Substitutions in a minibinder against a PrtN family protein

The target was a pyocin activator PrtN family protein from Xanthomonadales.

Target sequence: MRMFLIACEYGSTTVPLARCAELFGYSPDEAAKRAARAALPVPAFRCGSQKSPWLINVEDLADYLENQRRQALQEWRKVNGPTYQLS

Starting binder sequence: MLSEEERREIMDFFIEIISYLYRNGKINPKLAARFLRIAREGVEDNDVNQLQRLLQILRILISDRDDEEARELKERAREIKRLLSQ

In silico complex, binder last:
């Protein structure tokens, strides 16, 4: 609990999940359902009570953007990359 | 496909809005550097989808600011969004 509160207070930038659900291709309602079962591509959490809004760390959104690009390049490389010859 | 002039205009905007967010305490220096790198990579590779997603995040972060500089950046953000949506 204390570590979590310190992280929320100490310079972590967070945004409500409802504001960024579209980034993941979900409606706000679908994003909330996925948050409850840990099925979003980034961690979501609530600060305080069980009725608090779901929050996302902005650093995790930055990670998500970078990972999406990396995955696209990796899939492109599987089709267009160099081919090892077996000997 | 973004022209060279469009790419420069978009990168200049990202530099300005990220600088504003840093100067106003919305993001720390590490996150500012990450956003600048993401913007640079998106512009260099003509990755319109990455630039659109970054723009969406930055618009969320500036949304509660109403000073003159923030209003100008929000106006420019709408122009950049139109450019990226063509």
């Amino acid at each position: 609990m204390r570590m979590f509160l310190i992280a929320c207070e100490y310079g972590s930038t967070t945004v409500p999940l409802a504001r960024c659900a579209e980034l993941f291709g979900y409606s706000p309602d679908e994003a909330a359902k996925r948050a409850a079962r840990a099925a979003l591509p980034v961690p979501a959490f609530r600060c305080g009570s069980q009725k608090s809004p779901w929050l996302i760390n902005v650093e995790d959104l930055a990670d998500y953007l970078e990972n999406q690009r990396r995955q696209a390049l990796q899939e492109w490389r599987k089709v267009n990359g160099p081919t090892y010859q077996l000997s | 496909m973004l022209s060279e002039e469009e790419r420069r205009e978009i990168m200049d905007f990202f530099i300005e809005i990220i600088s504003y967010l840093y100067r106003n305490g919305k993001i720390n220096p590490k996150l500012a550097a990450r956003f600048l790198r993401i913007a640079r990579e998106g512009v260099e590779d003509n990755d319109v989808n990455q630039l659109q997603r970054l723009l969406q995040i930055l618009r969320i972060l500036i949304s509660d600011r109403d000073d003159e500089e923030a209003r100008e950046l929000k106006e420019r953000a709408r122009e950049i969004k139109r450019l990226l949506s063509q």

All structures and effects on binding described here were computed by structure prediction, not measured in the laboratory.

There was reason to expect that the first substitution, Q56E in binder helix 3, left binding about the same. The glutamine had rested against target L23, whereas the glutamate only grazed it and found no partner for its charge. The starting design was retained.

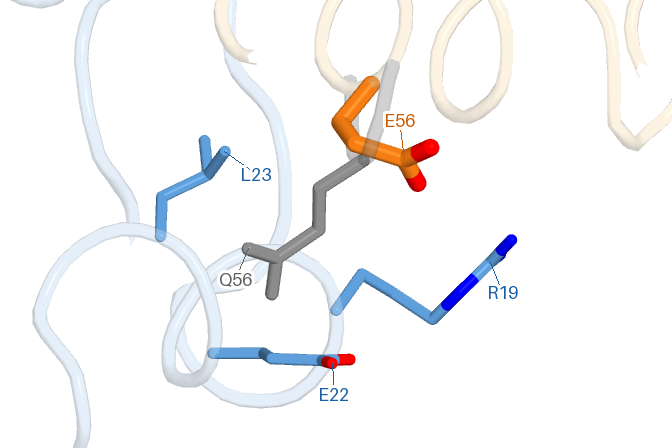
Q56E, with the old side chain in gray, the new one in orange, and target R19, E22 and L23 in blue. These views use one predicted model apiece and draw its polar contacts as dashes; the discussion ignores those that don't recur across predictions.

Against the target, the F35W form was predicted to perform worse than the starting design. The phenylalanine, in helix 2, had lain against target V58. The larger indole may not have fitted there, but this candidate could not be placed reliably on the target, and it was dropped.

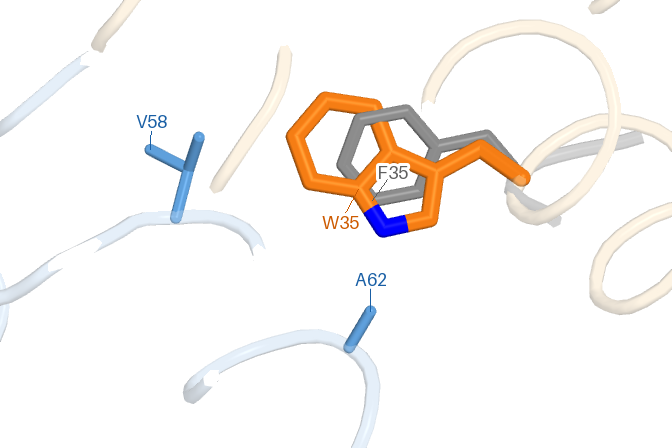
F35W beside target V58 and A62.

The I60F variant was predicted to bind less tightly than the starting design. In helix 3, the isoleucine had nestled against target V15, R19 and C20. A rigid aromatic ring plausibly crowded that spot, although the modelled complex was too uncertain to show it. The isoleucine stayed.

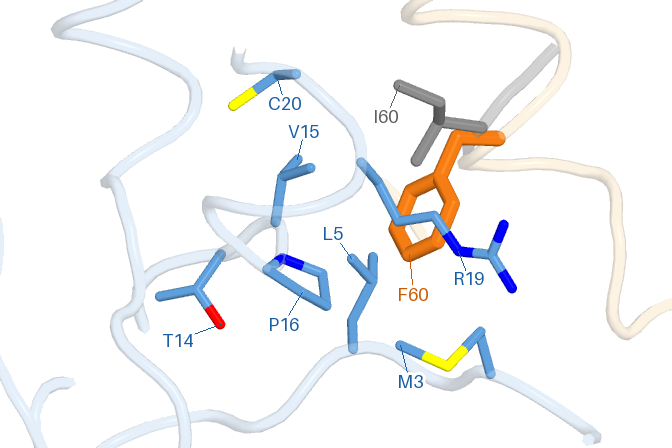
I60F among target residues including V15, P16, R19 and C20.

There was reason to expect that I60A strengthened binding. Alanine kept target V15 and R19 but let go of C20. Along the helix, binder Q50, R53 and L61 picked up target L65, Q68 and V15, respectively, while binder L54 and I57 lost target L65. The smaller side chain may have let helix 3 settle differently. This became the best design so far.

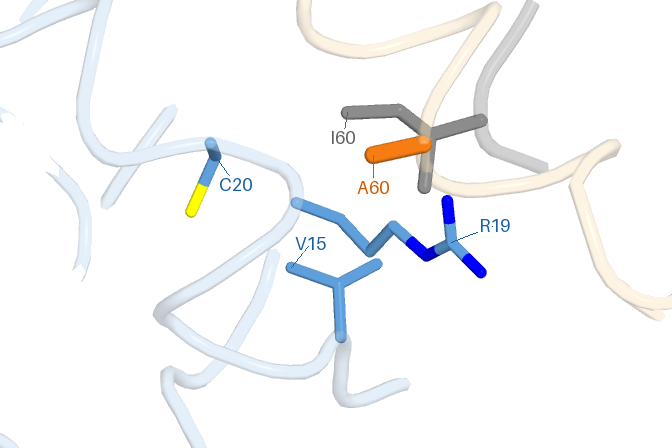
I60A with target V15, R19 and C20.

The Q50Y form was predicted to perform far better than the best design so far. The glutamine, in helix 3, had touched target L65 and R69 and hydrogen-bonded to the latter. Tyrosine kept both neighbours without that bond, and binder R53 lost target Q68. Its broad ring probably made a better surface for the leucine and the long arginine side chain. Q50Y was carried forward with I60A.

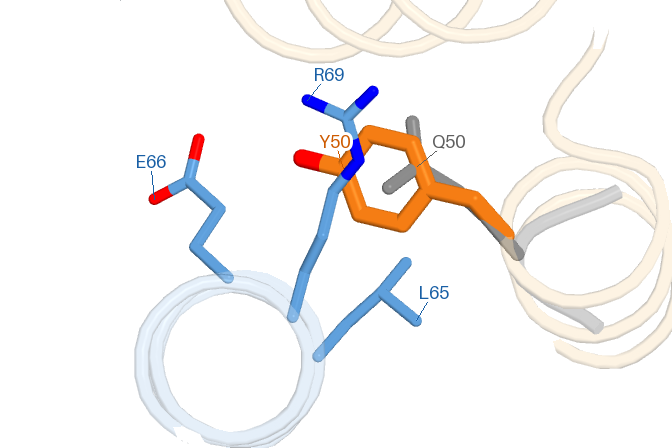
Q50Y with target L65, E66 and R69.

The E41F/R53E variant was predicted to bind far less tightly than the best design so far, and was discarded. Position 41, in helix 2, only brushed target R69 with either side chain. In helix 3, E53 still lay against target L23 and L65 but could not donate the arginine's hydrogen bond to the L23 backbone. Binder I57 regained target L65. The lost bond, or a carboxylate near hydrophobic residues, could explain the decline, but neither substitution was tried alone.

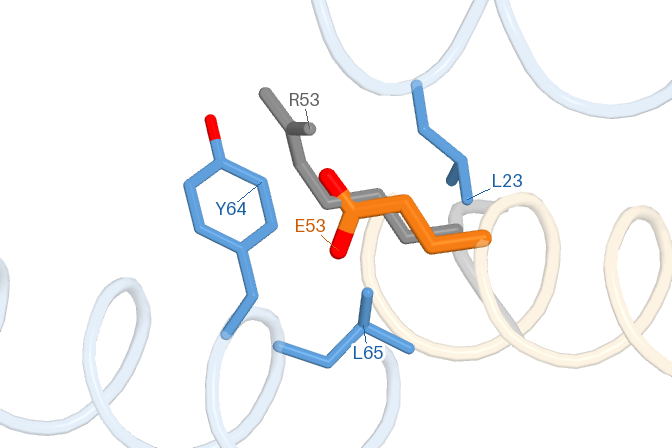
R53E with target L23, Y64 and L65.

L31M, in helix 2, was expected to make binding neither stronger nor weaker. Leucine had contacted target T13 and V58, and methionine contacted V58 and E59. This looked like an even trade between similarly sized hydrophobic residues, and the leucine remained.

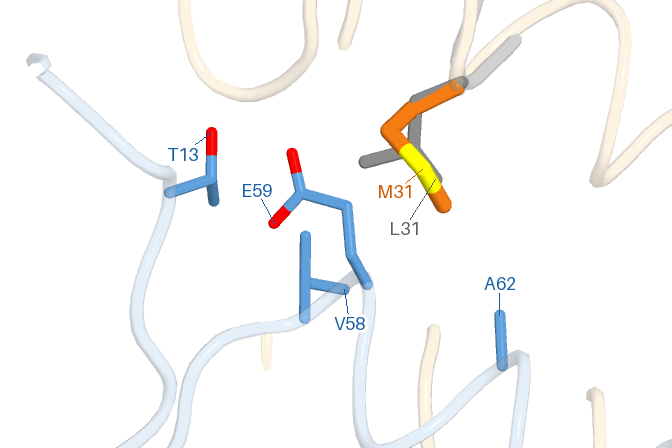
L31M with target T13, V58, E59 and A62.

Against the target, the A33M form was computed to be on a par with the best design so far. Neither side chain at this helix 2 position made lasting contact with the target, and the substitution was not kept.

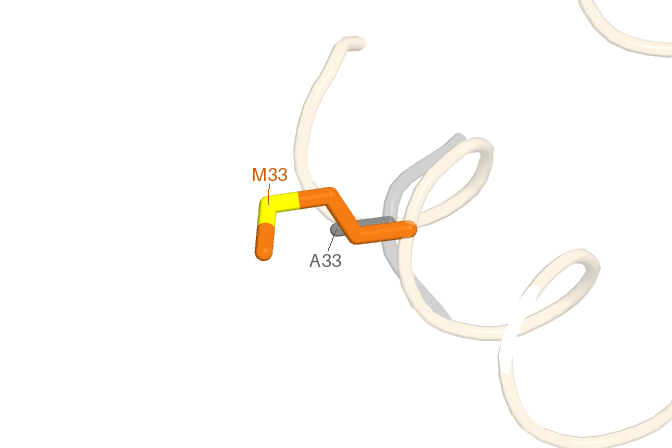
A33M, with no target residue close enough to draw.

The S63E variant was predicted to bind about as tightly as the best design so far. Serine and glutamate both leaned on target R19 from helix 3, and the backbone of binder A60 gained a hydrogen bond to that arginine. The opposite charges formed no salt bridge, and serine was retained.

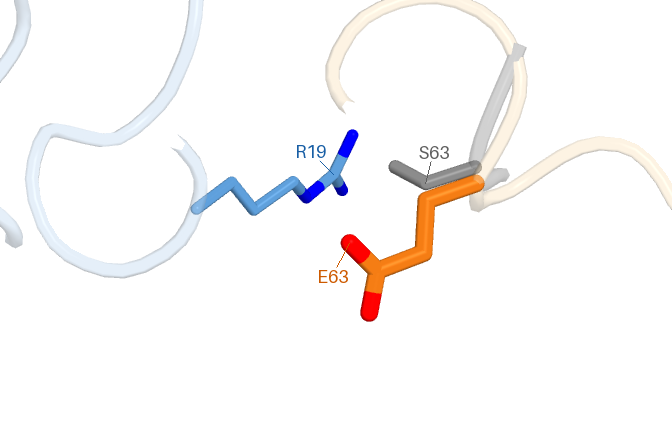
S63E beside target R19.

There was reason to expect little change in binding from I27F, in a binder loop. Isoleucine had skimmed target T13, and phenylalanine skimmed target V58 instead, while binder F35 gained target A62. The ring apparently buried too little surface to matter, and it was not adopted.

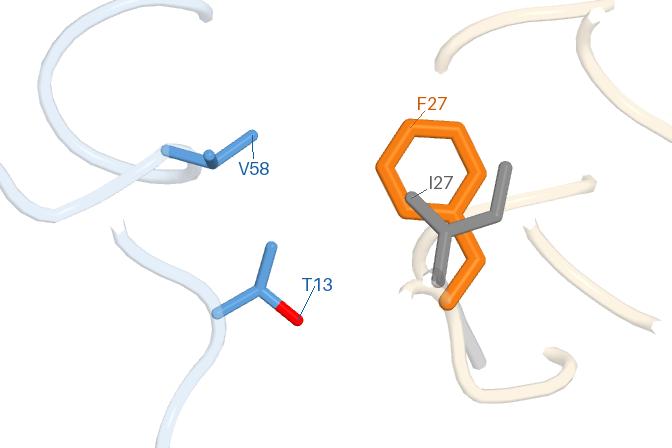
I27F with target T13 and V58.

The D47Q form was predicted to perform worse than the best design so far. The aspartate, in the loop before helix 3, had formed a salt bridge with target R69, which neutral glutamine hardly reached. Binder E41 paired with R69 instead, but seemingly did not make up the loss. D47 stayed.

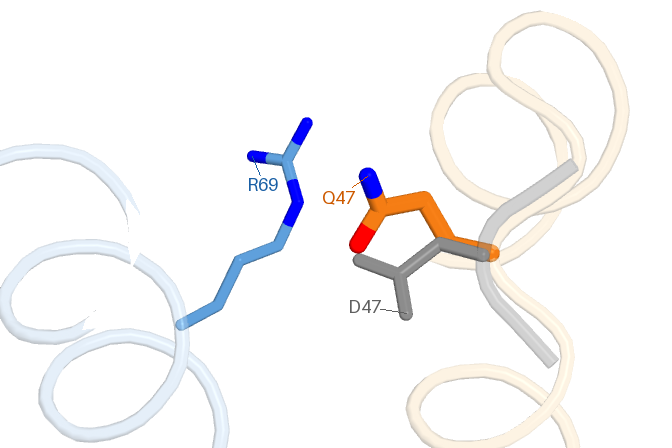
D47Q beside target R69.

The A33R/S63E variant was modelled as binding about as tightly as the best design so far. Like the alanine, R33 had no stable target contact. This time E63 added a salt bridge to its contact with target R19, and the binder A60 backbone again bonded to that arginine. The cost of taking water from the charges may have offset their attraction. Neither substitution was kept.

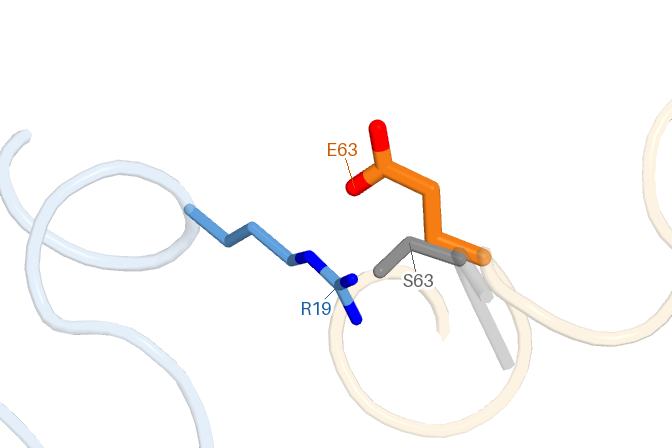
S63E from the A33R/S63E candidate, beside target R19.

There was reason to expect that Q56L/L61V, both in helix 3, made binding stronger. Q56 had only grazed target E22 and L23, whereas leucine packed against both and reached C20. V61 kept the contacts of L61 with target V15 and V58. Binder I57 regained target L65, and binder L31 lost target T13. Fuller hydrophobic packing at 56 was a plausible cause, though the two effects could not be separated. Both substitutions joined Q50Y/I60A in the best design so far.

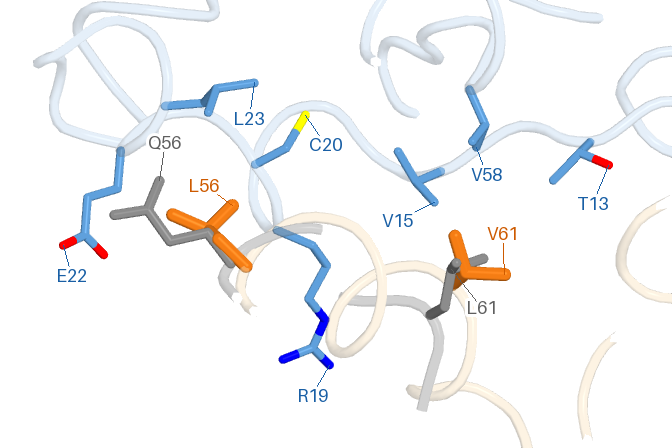
Q56L/L61V with target residues including V15, C20, E22, L23 and V58.

On this new background, the S63E form was predicted to perform on a par with the best design so far. Glutamate again lay against target R19 as serine had, and the hydrogen bond from the binder A60 backbone returned without evident benefit. It was set aside.

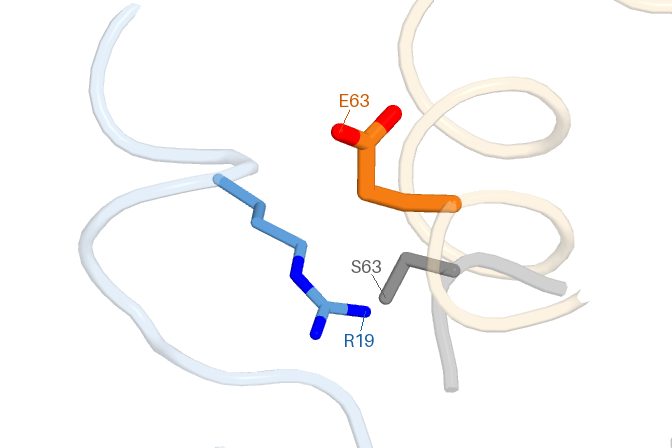
S63E next to target R19.

The A33M variant of the updated binder was predicted to bind about as tightly as its parent. The longer side chain still found no steady partner on the target, and alanine remained.

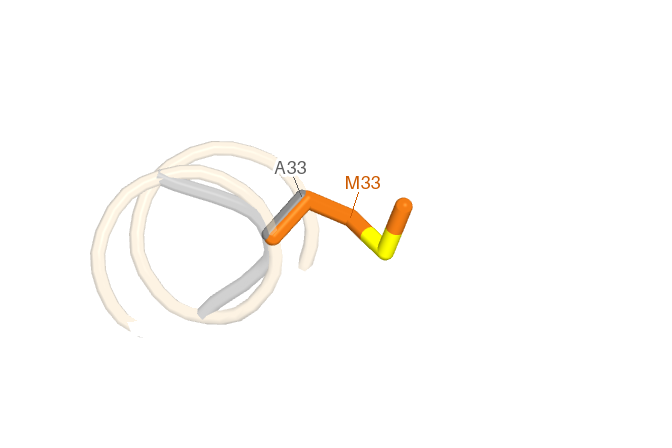
A33M, with no target residue within drawing distance.

I38M/L83I was expected to leave binding essentially unchanged. In helix 2, isoleucine had touched target E66, and methionine extended to A62 and L65 as well. However, binder E41 came close to target E66, and their repulsion may have cancelled the extra packing. Position 83, in helix 4, made no lasting target contact either way. The pair was not carried forward.

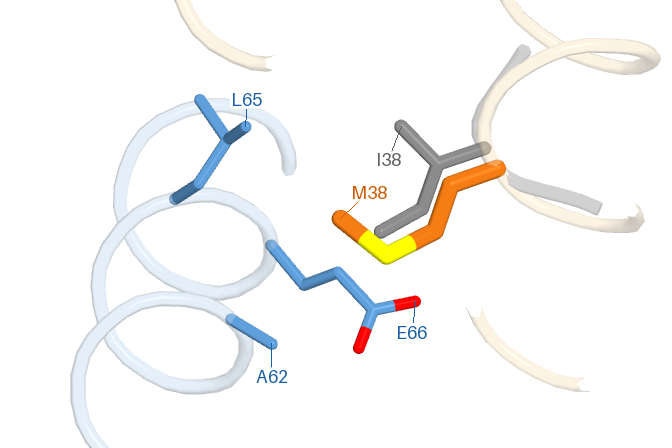
I38M with target A62, L65 and E66.

Against the target, the R7K form was computed to perform much like the best design so far. It exchanged one positive residue for another in helix 1, where neither steadily engaged the target, and it was not kept.

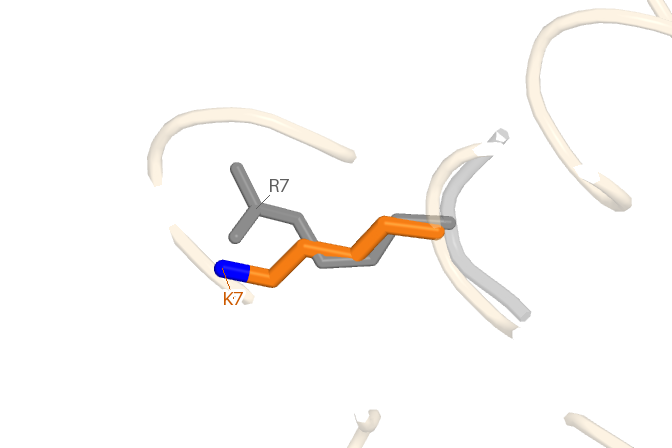
R7K, with no target residue near enough to show.

The L54F/A60F variant was predicted to bind far less tightly than the best design so far, and was discarded. In helix 3, F54 pressed on target L65, which leucine had only brushed, and F60 added target C20 to V15 and R19. Yet binder L56 lost target C20, and binder V61 lost target V15, as though the rings had propped the helix away. Crowding at 60 would agree with I60F and I60A, but L54F may also have contributed.

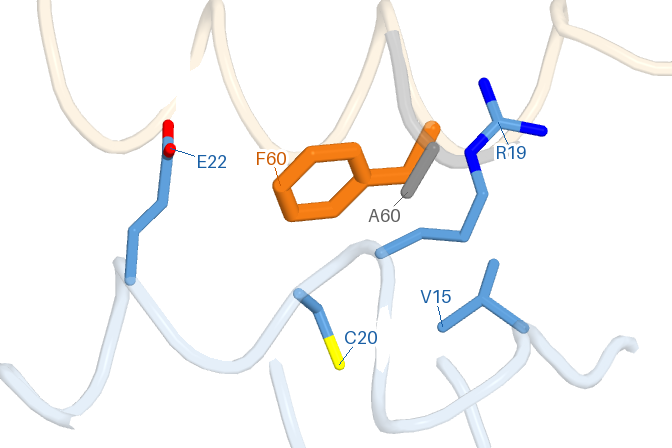
A60F with target V15, R19, C20 and E22.

The best design overall was Q50Y/Q56L/I60A/L61V. It was predicted to bind far better than the starting design, and its interface was modelled with confidence.

Final binder sequence: MLSEEERREIMDFFIEIISYLYRNGKINPKLAARFLRIAREGVEDNDVNYLQRLLLILRAVISDRDDEEARELKERAREIKRLLSQ

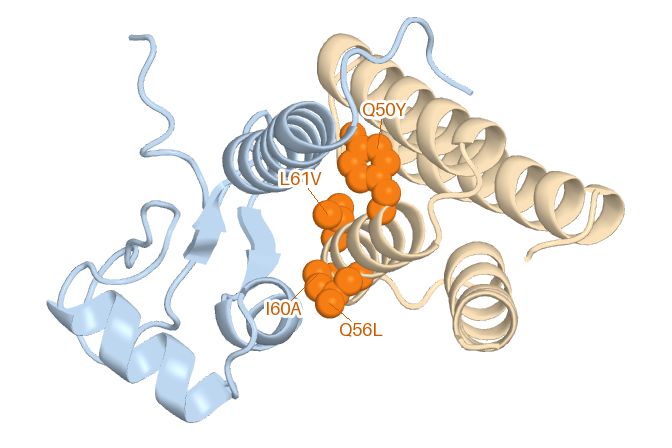
The final complex, with the target in pale blue, the binder in pale orange, and the Q50Y/Q56L/I60A/L61V side chains as orange spheres.

The predictions favored a closely fitting, largely hydrophobic face on binder helix 3. That meant tyrosine at 50 against target L65 and R69, isoleucine at 57 against target L23, L61 and L65, and a small residue at 60 against target V15 and R19. Leucine at 56, over target C20, E22 and L23, was favored as a pair with valine at 61, over target V15 and V58. From helix 2, binder L31 and F35 also covered target V58.

Around this core, the favored design matched charges, with binder D45 and D47 pairing with target R69, and binder R34 with target D63 and E66. It also kept binder R53 across target L23 and L65, and a backbone hydrogen bond from binder K26 to target T13. The predictions argued against an aromatic ring at binder position 60, tryptophan at 35 and loss of the charge at 47, as well as the E41F/R53E and L54F/A60F pairs. Adding an acid at 63 or changing residues away from the interface brought no predicted gain.